Side-chain replacements in a minibinder against lipoprotein LppP

The starting design is an 87-residue minibinder that lays its first helix across strands and loops of lipoprotein LppP, with further contacts from its N-terminal loop and third helix. Nothing here is measured in a lab: the structures are computed, and so is every outcome.

Target: MSTPSEPPTPADVQAAIDGLPRLRDDLAWSQYAEGASEAGNLVWVHAIIAEGSASTPEHLLLFKGRTYLGTATQEPRPYTRVLGTEGDTITVEYCWIVGDEPSAAPAGVGTVRYQLTDEGTVTALDKAPWPTTAPVSY

Starting design: SNNGVKISSAALARIAKVLYEYLEHLYEKYRETLGDEIEYYMDKVREMLKNGVDQDDLLALVREIASALDLPEEEKKFFYRVIDILN

The predicted pose of the binder on its target:
Amino acid sequence: MSTPSEPPTPADVQAAIDGLPRLRDDLAWSQYAEGASEAGNLVWVHAIIAEGSASTPEHLLLFKGRTYLGTATQEPRPYTRVLGTEGDTITVEYCWIVGDEPSAAPAGVGTVRYQLTDEGTVTALDKAPWPTTAPVSY
Amino acid sequence: SNNGVKISSAALARIAKVLYEYLEHLYEKYRETLGDEIEYYMDKVREMLKNGVDQDDLLALVREIASALDLPEEEKKFFYRVIDILN
């Protein structure tokens, strides 16, 4: 009988959020949402800047049980959204501005899948879909 | 998309703020044809921001906006994304 790992506690989550490098000293990270992979072994916590705009970068914090594994991306990304899960893989959508569209409705869209390995690490299964020269706005 | 994810009150306020900004964009673009209708929904979002944003109420409002405003389909993609986030 398979039983998922115990999820991180609120204190575990808050400690991980507090450990994130701040975009600016006066902008705290706060939790947007959380969930788990279909199999339940990979937990994600979506962190945002509450005072931010549509384009403000965001983080996705990852856990195996109570063990914090780090963020899905080294640098935070704007327009981050968990689309779904299968097994211990999560699919994350990222968007980006392509032209002169409003920042609330970016035209660029792509996905990266993140998988919890048997060794207890997370690996990205897809190449980052966004252009490397796209500006990051605070 | 309806997987029971609970969105924090801080996140709901940010989503509502972004919705308001998108409606401002639409107001500027469609003032002549939809200005009164868009302004009505901007006022409803502003009241939510003042009074606290409830997830079910915000979802219902965005669904109403997407249905009621006679917008080109490309302009409605934002509302569909918000509905998917909140649902």

The binder's loop and the early part of helix 1 surround target Tyr32, which lies on a strand. The helix then passes the target loop from Ile49 to Ala54 and reaches Pro102 and Ala104, while helix 3 meets target Arg81, Glu93 and Ala104. Each variant is built on and compared with the parent, meaning the best design so far. All replacements are in the binder.

Arg14→Met changes a helix 1 residue that rests against target Ile48, hydrogen bonds to the backbone of Ile49 and Ser53, and forms a salt bridge with Glu58. With this replacement, the binder is predicted to bind less readily. No reliable pose emerges, so one can only infer that a flexible, neutral chain offers too little in exchange for those contacts.

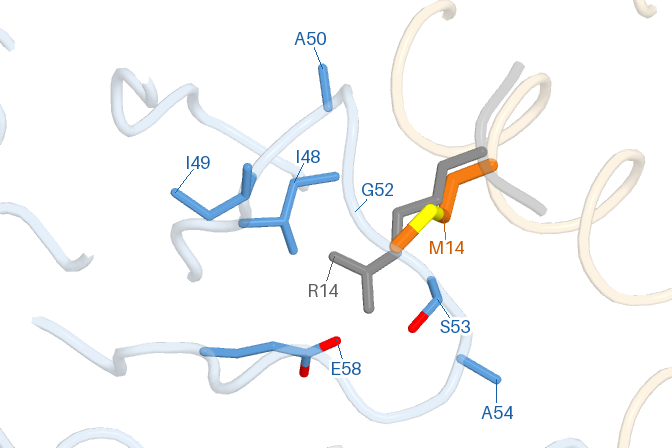
Arg14→Met, with the old side chain in gray, the new one in orange, and target residues including Ile48, Ser53 and Glu58 in blue. The close-ups each come from a single predicted structure, whose polar contacts are dashed; only those that persist from model to model count as bonds in the text.

Lys6→Leu alters a loop residue that only grazes target Tyr32 and Ala33. Against the parent, predicted binding is equivalent. Leucine skims the same residues and Glu34, and binder Ser8 now leans on Tyr32. Neither side chain at position 6 seems buried enough to matter, and lysine stays.

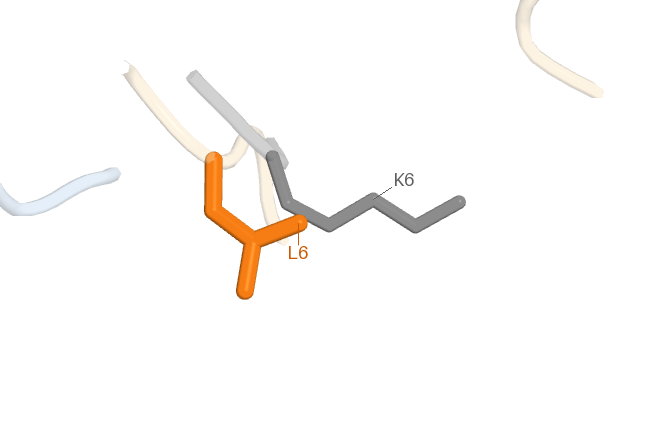
Lys6→Leu, with no target residue near enough to be drawn.

Arg14→Val puts a short, branched side chain in place of the arginine that reaches target Ile48, Ile49, Ser53 and Glu58. In silico, this should lower affinity. The binder cannot be placed with confidence, but valine is plausibly too short to fill the site.

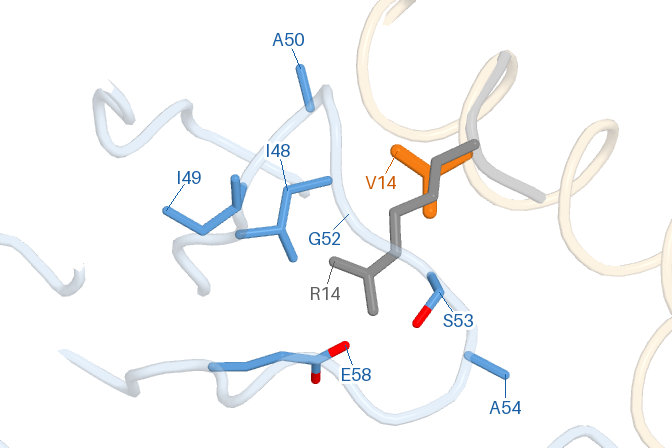
Arg14→Val among target Ile48, Ile49, Ser53 and Glu58.

Ser8→Thr modifies a loop residue that hydrogen bonds to the backbone of target Gln31 and pairs its own backbone with that of Tyr32. The binder is now expected to bind more readily. Threonine keeps both bonds, adds one to the Tyr32 backbone, and nestles against both residues. Its methyl group probably supplies packing while orienting the hydroxyl. This variant becomes the parent.

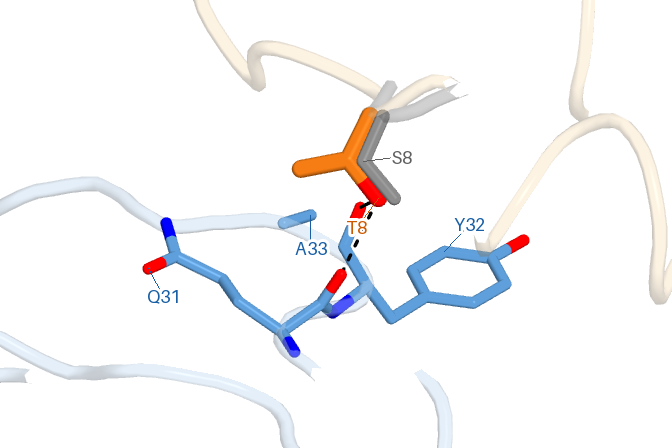
Ser8→Thr beside target Gln31, Tyr32 and Ala33.

Ile15→Val/Lys17→Leu changes helix 1, where Ile15 touches target Tyr32 and Lys17 lies against Glu51 and Gly52, bonding to the Glu51 backbone. Relative to the parent, modelled binding is weaker. Valine hardly reaches Tyr32, and leucine touches Glu51 without a hydrogen bond. Either loss could be responsible.

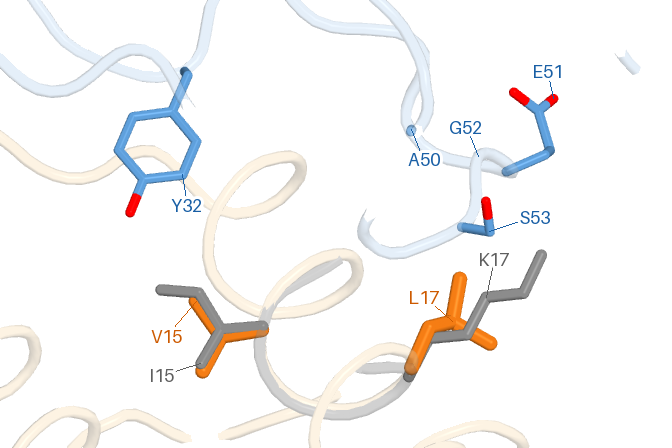
Ile15→Val/Lys17→Leu with target Tyr32 and the loop from Ala50 to Ser53.

Ala11→Leu enlarges a helix 1 residue that sits against target Tyr32. By computation, this should lower affinity sharply. There is no trustworthy pose to inspect, but the helix likely passes too close to Tyr32 to accommodate leucine.

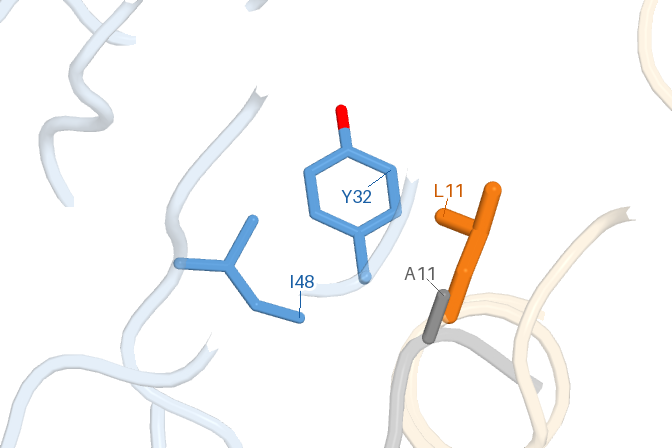
Ala11→Leu next to target Tyr32 and Ile48.

Ala10→Val/His25→Trp changes two distant points on helix 1. Ala10 only brushes target Ser30, Gln31, Ile48 and Ala50, while His25 rests on Pro102. Carrying both replacements, the binder is predicted to bind far more readily. Valine fits against Ser30, Ile48 and Ala50, and tryptophan lies on Pro102. Binder Val18 and Tyr22 also gain contact with target Ala104 and Ala105, respectively. Fuller nonpolar packing is the likely reason, though the credit cannot be divided. Both replacements enter the parent.

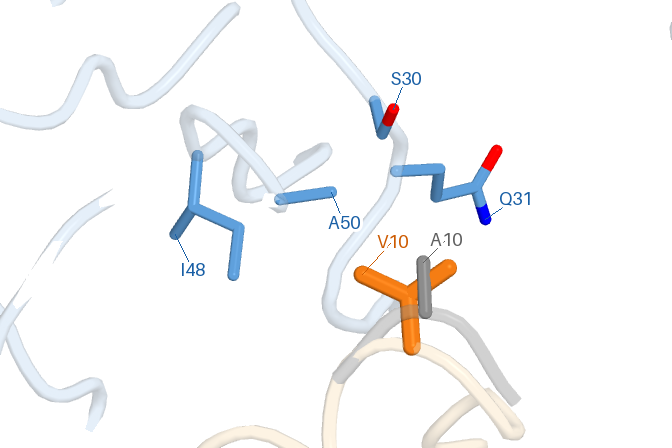
Ala10→Val with target Ser30, Gln31, Ile48 and Ala50.

Val5→Tyr/Ile15→Tyr replaces a loop residue touching target Trp44 and a helix residue touching Tyr32. Compared with the parent, predicted binding is much weaker. Tyr5 reaches target Trp44 and Val82, and Tyr15 both touches and hydrogen bonds to Tyr32. However, binder Val10 loses target Ser30, Arg14 loses Gly52, and Lys17 loses its bond to Glu51. One or both rings may push helix 1 out of position.

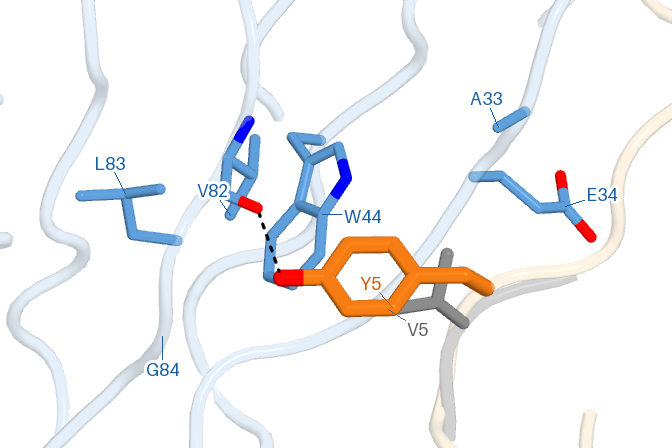
Val5→Tyr near target Glu34, Trp44 and Val82.

Val5→Lys/Ile85→Leu changes the same contact with target Trp44, along with a helix 3 residue lying against target Arg81. In silico, the pair should greatly reduce affinity. Lysine finds no stable partner, leucine only skims target Tyr32 and Arg81, and binder Val10 parts from Ser30. Lost packing at either replaced position could explain the drop.

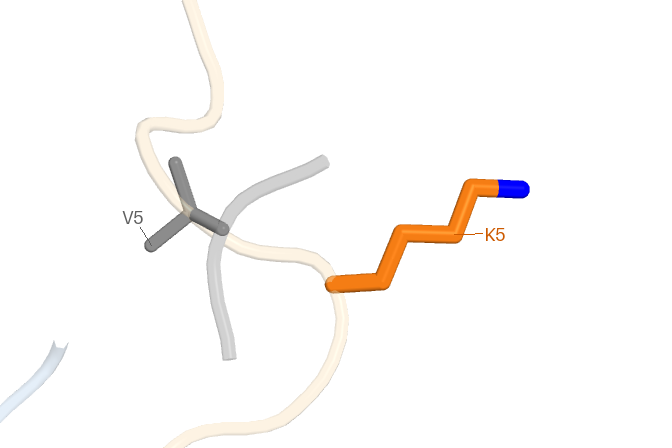
Val5→Lys, with the old binder laid onto the new pose and no target residue near enough to be drawn.

Phe78→Leu removes a helix 3 ring that contacts target Ala104. The binder is expected to bind as before. Leucine scarcely reaches Ala104, which suggests that this contact contributes little. The parent keeps phenylalanine.

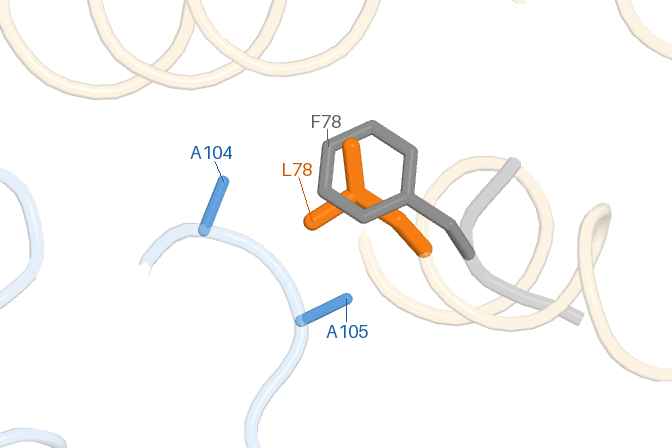
Phe78→Leu beside target Ala104 and Ala105.

Thr8→Ile/Asp84→Glu replaces the threonine bonded to target Gln31 and Tyr32 and lengthens the helix 3 acid paired with target Arg81. Against the parent, computed binding is much weaker. Glutamate retains the salt bridge. Isoleucine keeps the packing and backbone pairing but lacks the hydroxyl's hydrogen bonds, and binder Val10 loses target Ser30 and Ile48. The missing hydroxyl is a plausible cause, although neither replacement is tested alone.

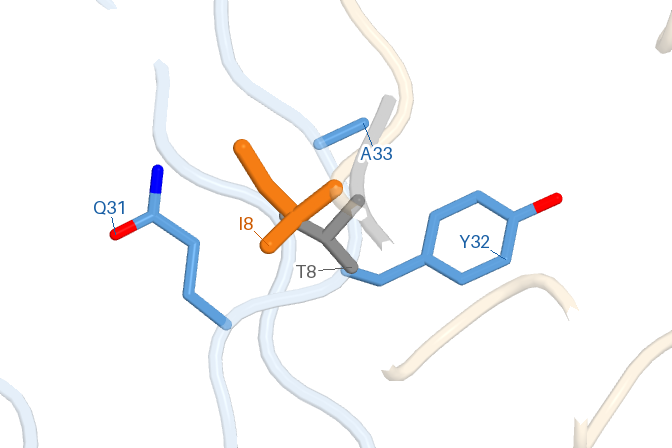
Thr8→Ile alongside target Gln31, Tyr32 and Ala33.

Trp25→Gln swaps the ring lying on target Pro102 for a flexible amide. As modelled, this should lower affinity. Glutamine makes only glancing contact with the proline. Binder Arg14 gains target Ala50, but Lys6 loses its backbone pairing with Glu34, and Val10 loses Ser30 and Ile48. Aromatic faces stack well on proline, so tryptophan may help seat the whole helix.

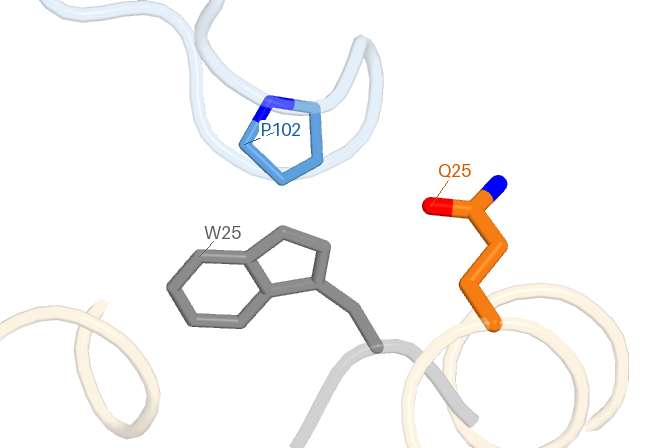
Trp25→Gln next to target Pro102.

Ala11→Ser adds a hydroxyl to the methyl group facing target Tyr32. The binder is now predicted to bind far less readily. Serine touches Tyr32 and bonds to its backbone, but binder Thr8 loses its side-chain bond and packing there, and Val10 loses target Ser30. Serine appears to crowd the site and compete with Thr8.

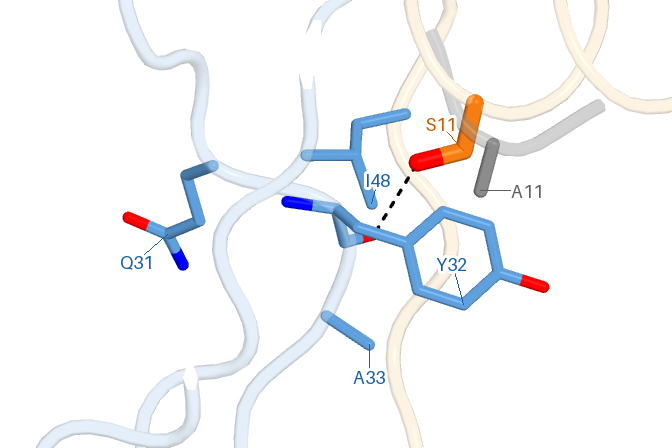
Ala11→Ser with target Gln31, Tyr32, Ala33 and Ile48.

Ala11→Gly removes that same methyl group from beside target Tyr32. Relative to the parent, predicted binding is stronger. Glycine itself hardly touches Gln31 or Tyr32, but binder Arg14 now leans on Tyr32, and Glu21 bonds to the backbone of target Ala54. Glycine usually costs helix stability, yet here it probably lets the helix settle closer, consistent with the results for leucine and serine. This variant becomes the parent.

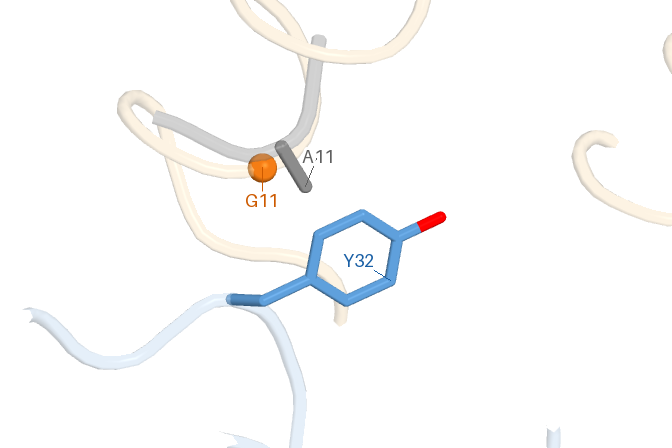
Ala11→Gly facing target Tyr32.

Arg14→Phe replaces an arginine that now touches target Tyr32, Ile48 and Gly52 while bonding to Ile49, Ser53 and Glu58. In silico, this should leave affinity about the same. The ring gives up the polar bonds and lies against Tyr32, Ile48 and Ser53. Binder Lys17 shifts its bond from the backbone of target Glu51 to Ala50, while Val10 loses Ile48 and Val18 loses Ala104. A large, flat group can apparently substitute for arginine, though methionine and valine were tried on a different parent. Arginine stays.

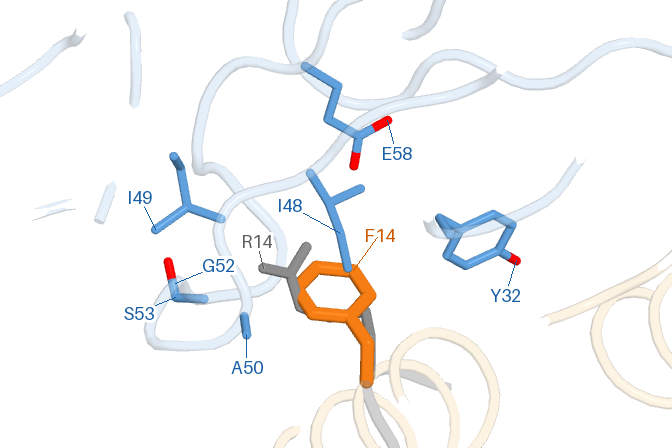
Arg14→Phe among target Tyr32, Ile48, Ser53 and Glu58.

Glu21→Gln neutralizes the helix 1 residue bonded to the backbone of target Ala54. With it, the binder is expected to bind as before. Glutamine instead hydrogen bonds to target Ser103 and touches Ala104, seemingly an even trade, so the parent is unchanged.

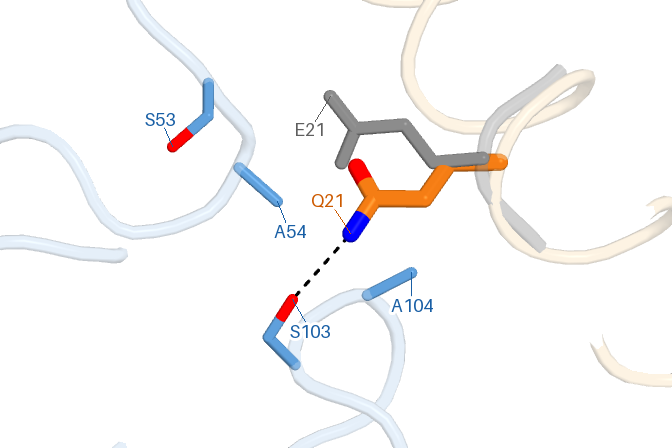
Glu21→Gln with target Ser53, Ala54, Ser103 and Ala104.

The best design overall carries Ser8→Thr/Ala10→Val/Ala11→Gly/His25→Trp. Its interface is confidently modelled, and its predicted binding is far stronger than that of the start.

Final design: SNNGVKITSVGLARIAKVLYEYLEWLYEKYRETLGDEIEYYMDKVREMLKNGVDQDDLLALVREIASALDLPEEEKKFFYRVIDILN

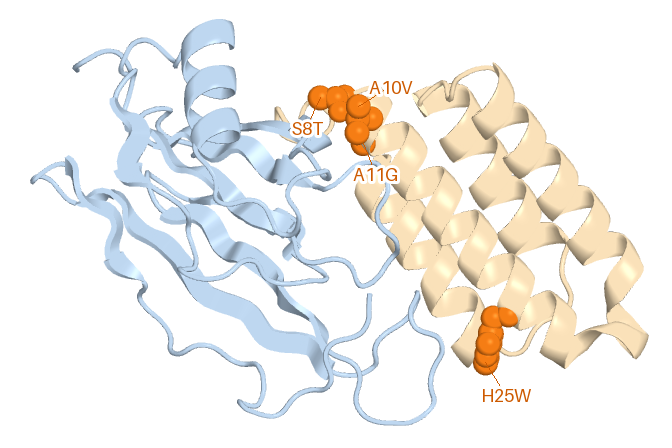
The final complex, with the target in pale blue, the binder in pale orange, and side chains that differ from the start as orange spheres.

Against LppP, the predictions favor a close fit around target Tyr32. That means threonine at binder position 8 to bond to the strand's backbone, and glycine at 11, where both leucine and serine fare much worse than alanine. They also favor valine at 10 against target Ile48 and Ala50 together with tryptophan at 25 on Pro102, where a flexible amide does less well. Position 14 suits a large side chain with a flat end, either arginine or phenylalanine, whereas methionine and valine fall short of arginine.

On less direct evidence from paired replacements, the predictions favor keeping binder Val5, Ile15, Lys17, Asp84 and Ile85, while positions 6, 21 and 78 tolerate the replacements tried. They disfavor adding bulk or a hydrogen bond near target Tyr32 when it costs neighboring binder residues their own contacts.